Biochemist: The target is an LCCL domain-containing protein from Psathyrellaceae.

Target sequence: MALPAHITTKNLSGRFTMNKELTPAEPLDKILGLQGIGWLKRKAIAIGTITLTFKHYKDDGGVEHFDIDNHLTGGIPGSREERPVDGAERKRSDMHFGPQLFYTKRRTPGDKQGLSEFSSKGWTEDTLEDGLIETQIRADTKGAGWRELHTWGIQEINGERRFVRNIDFEGPKKEHIQIVMYFDYLGA

Starting binder sequence: MTKAEIDKASKAALKKLVAIEDKYKNLAEETGSSLDRSRYLAMAQIAANGIADLVDAWDDLFPGEN

Structural biologist: The structures and binding outcomes here are all computed predictions, and none has been measured.

Biochemist: Any binding penalty from changing the binder's Leu54 to Tyr and Val55 to Ile?

Structural biologist: Yes, a large predicted penalty, so the starting design stays. In helix 2, Leu54 originally touches target Leu40, while Val55 meets target Leu40, Lys41 and Ile76. The variant cannot be placed reliably on the target, so contacts cannot tell us which mutation is responsible.

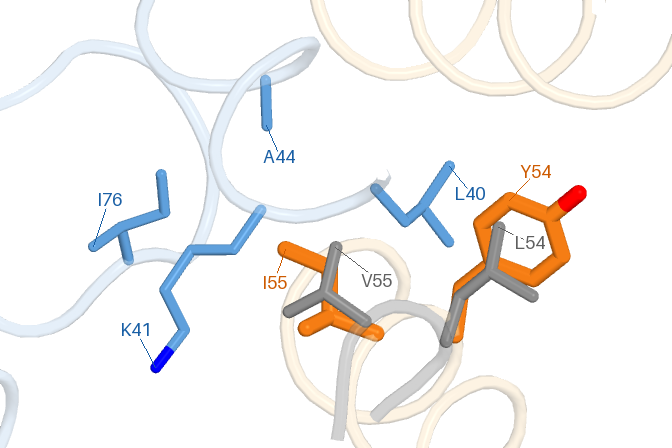
Leu54 to Tyr and Val55 to Ile near target Leu40, Lys41 and Ile76, with old side chains gray, new ones orange and target residues blue. Only one of the repeated predictions is pictured each time, with dashes for its possible hydrogen bonds; the description keeps to bonds found in a majority of the models.

Biochemist: Is binding preserved with Asp22 to Glu and Val55 to Ile?

Structural biologist: Preserved and improved, in the prediction, and both carry forward. Asp22 in helix 1 has no steady partner, but the longer glutamate hydrogen-bonds to target Thr49 and Thr73. Ile55 keeps target Leu40 and Lys41 but loses Ile76, and binder Asp59 loses its salt bridge to that lysine. Since Ile55 is tolerated here, bulky Tyr54 probably explains the previous result.

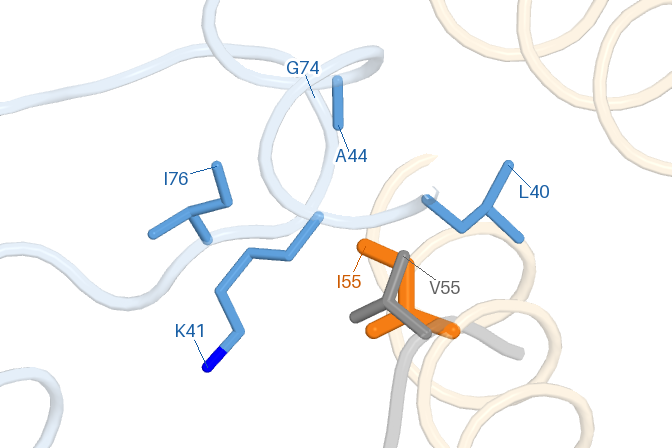
Val55 to Ile beside target Leu40, Lys41 and Ile76.

Biochemist: Do Lys25 to Tyr and Ile55 to Asp compromise recognition?

Structural biologist: Yes, predicted recognition suffers. Lys25 only grazes the target, whereas Tyr25 reaches its Asp69, His71 and Pro77 in a shifted pose. Asp55 hydrogen-bonds to the backbone of target Leu40 and Lys41, which may poorly repay burying a charge in place of isoleucine.

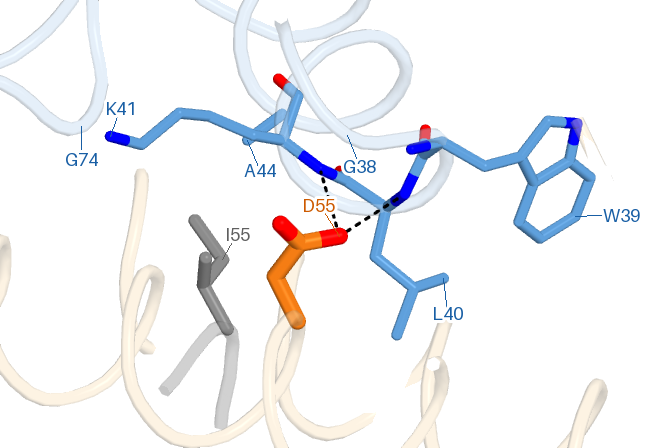
Ile55 to Asp beside target Gly38, Leu40 and Lys41.

Biochemist: How would you describe the impact of Val18 to Lys with Ile55 to Val?

Structural biologist: Strongly negative, the prediction says. Val55 retains target Leu40 and Lys41, so suspicion falls on Lys18. It adds contacts with target Thr73 and Gly74, but puts a charged residue where valine rests against the target's hydrophobic Ile47.

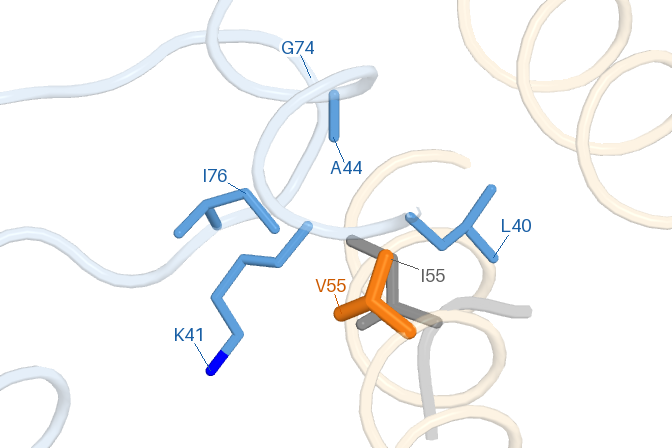
Ile55 to Val beside target Leu40 and Lys41.

Biochemist: Are Asp7 to Pro and Glu22 to Leu likely to be harmful?

Structural biologist: No, they are predicted to be neutral, and neither is kept. Position 7 touches target Trp39 either way. Leu22 gives up the hydrogen bonds to target Thr49 and Thr73, while binder Ile55 gains target Ile76. Those bonds may be dispensable, or their loss may be offset.

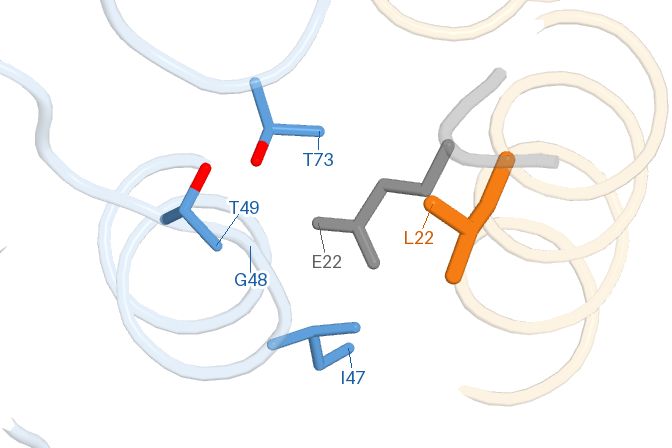
Glu22 to Leu near target Thr49 and Thr73.

Biochemist: Any penalty from Ile51 to Val and Ala52 to Gly?

Structural biologist: None predicted, and no bonus either, so neither stays. In helix 2, Ile51 covers target Gly74 and Gly75, while valine reaches only Gly74. Position 52 just brushes target Gly75 before and after, so a little trimming seems tolerable.

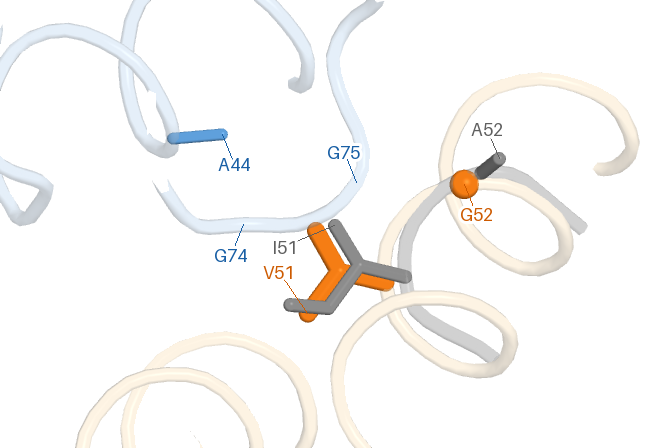
Ile51 to Val and Ala52 to Gly near target Gly74 and Gly75.

Biochemist: Is binding preserved in the Lys11 to Tyr variant?

Structural biologist: It is predicted to improve, making this the best design so far. Lys11 in helix 1 lies against target Trp39, whereas tyrosine lies against target Lys43. Its ring plausibly offers a broader surface to that lysine's hydrocarbon stem. Binder Asn66 also settles against target Gly33.

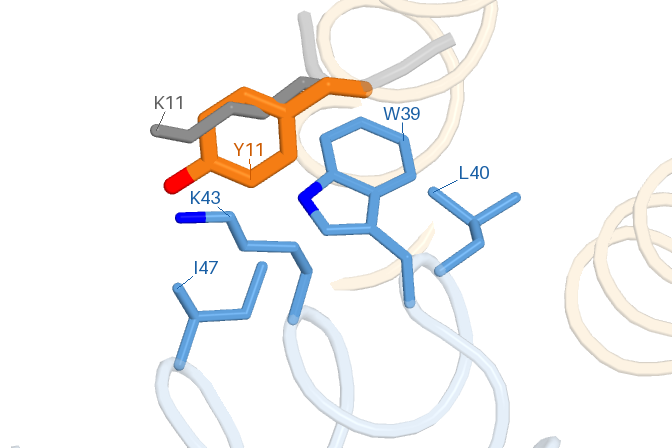
Lys11 to Tyr among target Trp39, Lys43 and Ile47.

Biochemist: Do Lys25 to Leu and Gly50 to Ala compromise recognition?

Structural biologist: No, predicted recognition improves, and both carry forward. Position 25 goes from grazing target Gly74 to grazing Thr73, and position 50 has no steady contact either way. Binder Glu22 regains hydrogen bonds to target Thr49 and Thr73 that the preceding model lacks. The benefit may be indirect, since leucine and alanine favor helices, but neither can be credited alone.

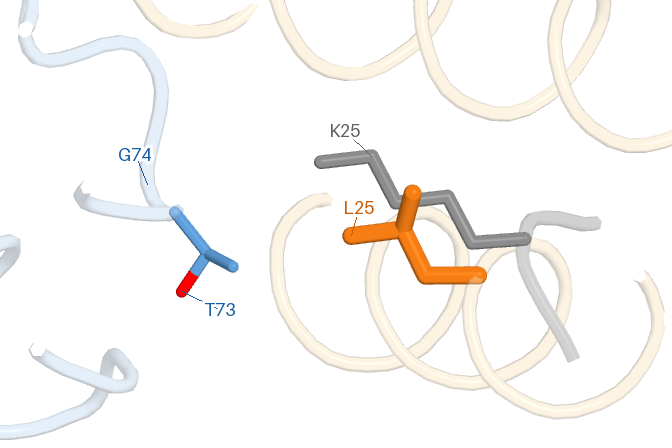
Lys25 to Leu near target Thr73 and Gly74.

Biochemist: What is the impact of Leu25 to Ile?

Structural biologist: Negligible, by the prediction, so leucine stays. Both side chains only skim target Thr73, which probably leaves little for a change in branching to affect.

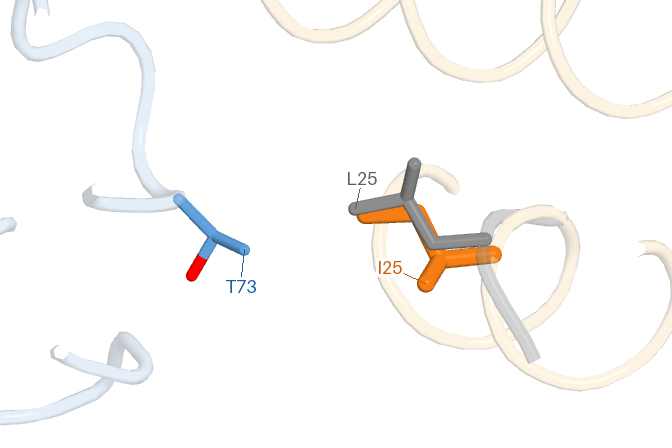
Leu25 to Ile near target Thr73.

Biochemist: Are Ser10 to Leu and Lys15 to Asp likely to harm binding?

Structural biologist: Yes, harm is expected. In helix 1, Ser10 sits against target Leu40 and Lys15 against target Ile47, and both contacts fade. Binder Leu54 also loses target Leu40. Leucine may be too bulky here, or aspartate too short and polar; the pair doesn't separate them.

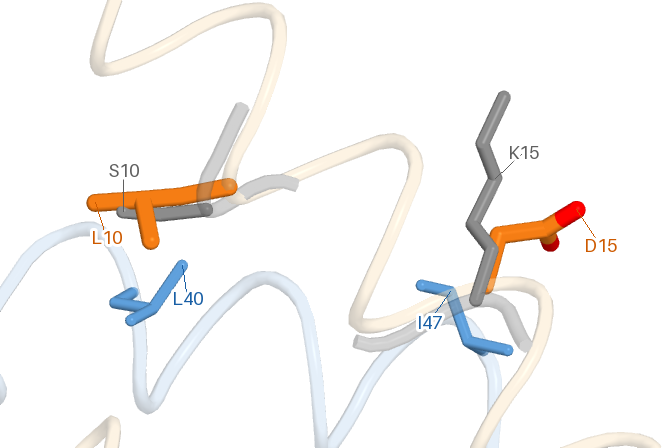
Ser10 to Leu and Lys15 to Asp near target Leu40 and Ile47.

Biochemist: Any binding penalty from Ile51 to Leu?

Structural biologist: None expected, but no gain, so isoleucine stays. Leucine keeps target Gly74 and loses Gly75, which binder Ala52 picks up, perhaps in compensation. Binder Leu14 loses target Lys43 without evident cost.

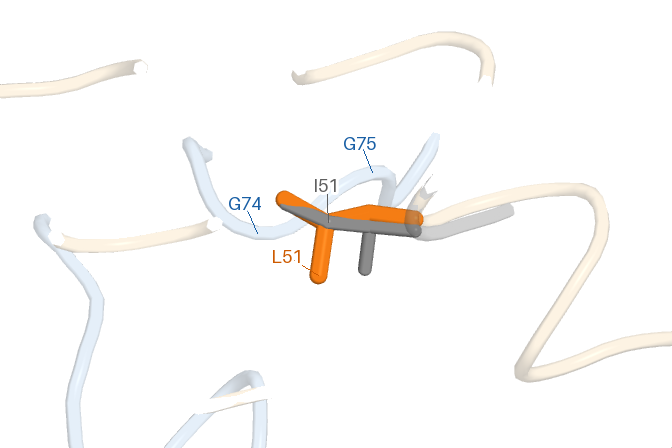
Ile51 to Leu beside target Gly74 and Gly75.

Biochemist: Is binding preserved with Glu21 to Asp?

Structural biologist: No, predicted binding is reduced. Glu21 in helix 1 hydrogen-bonds to the backbone of target Gly74 while leaning on Thr73. Aspartate keeps the charge and the bond but loses the threonine contact, suggesting that glutamate's extra length matters.

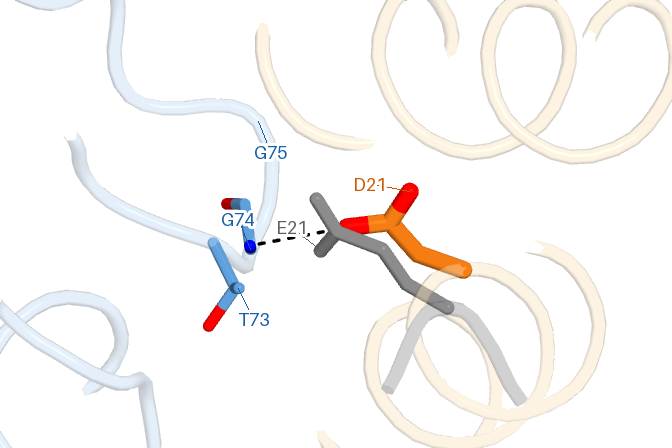
Glu21 to Asp beside target Thr73 and Gly74.

Biochemist: Do Glu22 to Asp and Trp58 to Asp compromise recognition?

Structural biologist: Yes, the modelled recognition is weaker. Asp22 no longer reaches target Thr49 or Thr73. Trp58 in helix 2 covers target Trp39 and Leu40, whereas Asp58 retains only the leucine, adding a bond to its backbone. Losing the aromatic ring may matter more, since the earlier Leu22 design holds up without the threonine bonds.

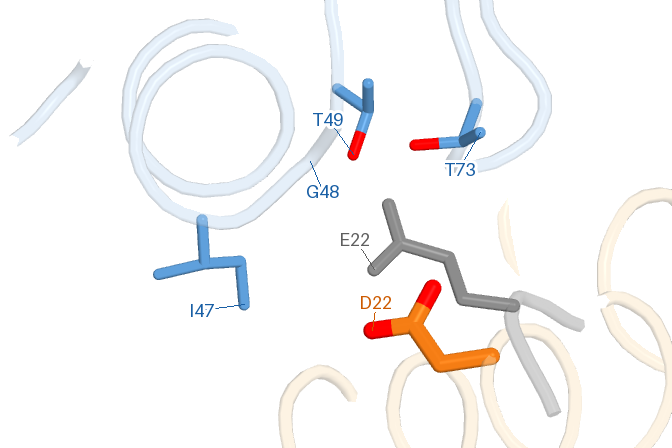
Glu22 to Asp near target Thr49 and Thr73.

Biochemist: How would you describe the impact of Ala12 to Thr?

Structural biologist: Most likely negligible, going by the prediction, and it isn't kept. Neither residue makes steady contact with the target from this helix 1 position.

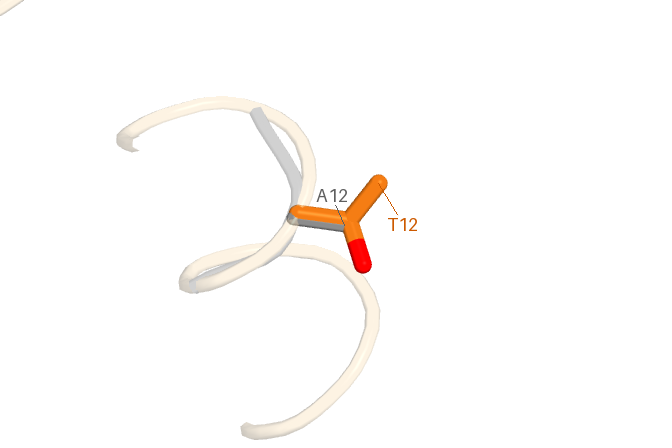
Ala12 to Thr, with no target residue close enough to draw.

Biochemist: Are Lys15 to Ile and Ala48 to Thr likely to be harmful?

Structural biologist: No, they compute as neutral, and the best design so far stands. Ile15 loosens lysine's contact with target Ile47, and position 48 hardly reaches target Gly75 either way. Close contact from position 15 therefore seems optional.

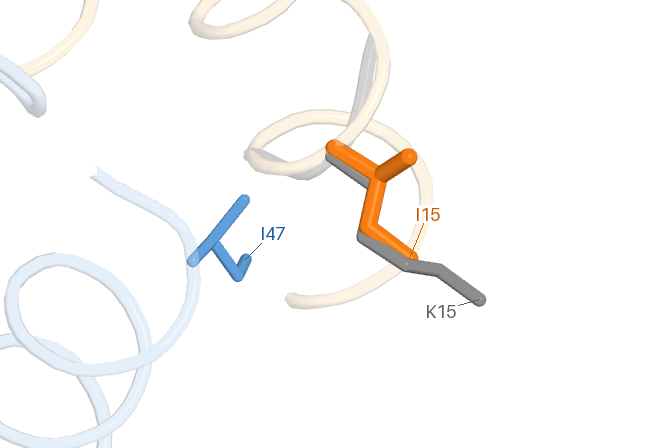
Lys15 to Ile near target Ile47.

Biochemist: Any penalty from Ser10 to Ala and Ile51 to Gln?

Structural biologist: Yes, a predicted penalty. Ala10 keeps serine's contact with target Leu40. Gln51 still covers target Gly74 and Gly75 and adds hydrogen bonds to their backbone, but binder Glu22 loses target Thr73 and the Thr49 backbone. Burying a polar amide may cost more than its bonds return, though Ala10 could contribute.

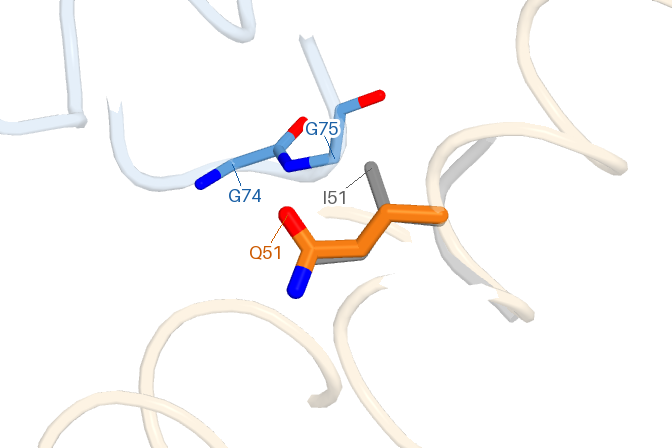
Ile51 to Gln beside target Gly74 and Gly75.

Biochemist: Is binding preserved with Val18 to Ile and Ile55 to Lys?

Structural biologist: No, it is predicted to fall sharply. Ile18 keeps target Ile47 and adds Ala44 and Gly74. Lys55 keeps target Leu40 and Lys41 and bonds to the backbone of Gly74 and Gly75. These added contacts don't explain the drop; crowding at position 18 or a positive charge near target Lys41 might.

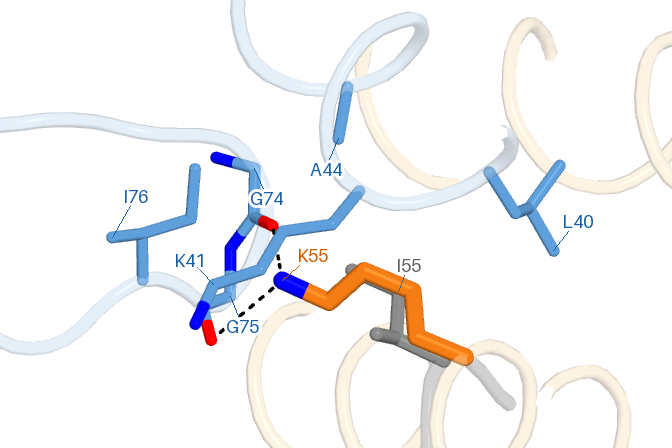
Ile55 to Lys among target Leu40, Lys41, Gly74 and Gly75.

Biochemist: Which design is best overall?

Structural biologist: The one combining Lys11 to Tyr, Asp22 to Glu, Lys25 to Leu, Gly50 to Ala and Val55 to Ile. Its predicted binding is far better than the starting design's, and its interface is modelled with confidence.

Its sequence is: MTKAEIDKASYAALKKLVAIEEKYLNLAEETGSSLDRSRYLAMAQIAANAIADLIDAWDDLFPGEN

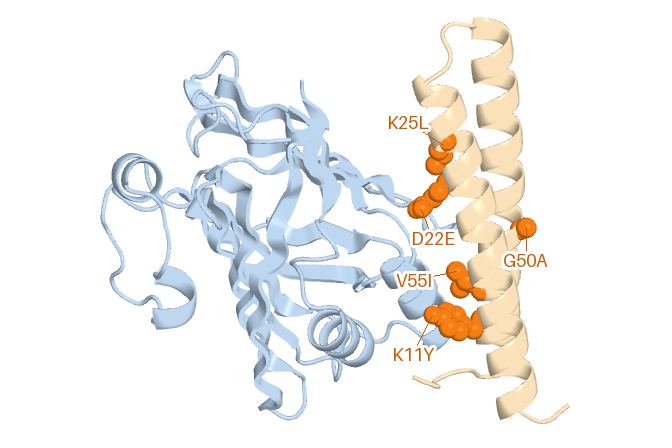
The final complex, with the target pale blue, the binder pale orange and side chains that differ from the start as orange spheres.

Biochemist: So what does this target want from a binder?

Structural biologist: The predictions favor hydrophobic cover for the target's helical patch around Trp39, Leu40, Lys43 and Ile47. The binder supplies aromatic Tyr11 and Trp58, with aliphatic Leu14, Val18, Leu54 and Ile55. Of these, only Tyr11 has its benefit isolated by a single mutation.

Along target Thr73 to Gly75, they favor glutamate over aspartate at binder position 21 and an aliphatic residue at 51. Binder Glu22 reaches target Thr49 and Thr73, though its bonds may not be essential. The binder's Leu25 and Ala50 help as a pair with little direct contact.

They argue against charge at binder positions 18, 55 and 58, extra bulk at 10 and 54, and glutamine at 51, although all these warnings are inferred from paired mutations. Several designs gain hydrogen bonds and still fare worse, so the predictions favor keeping hydrophobic contacts over trading them for polar ones.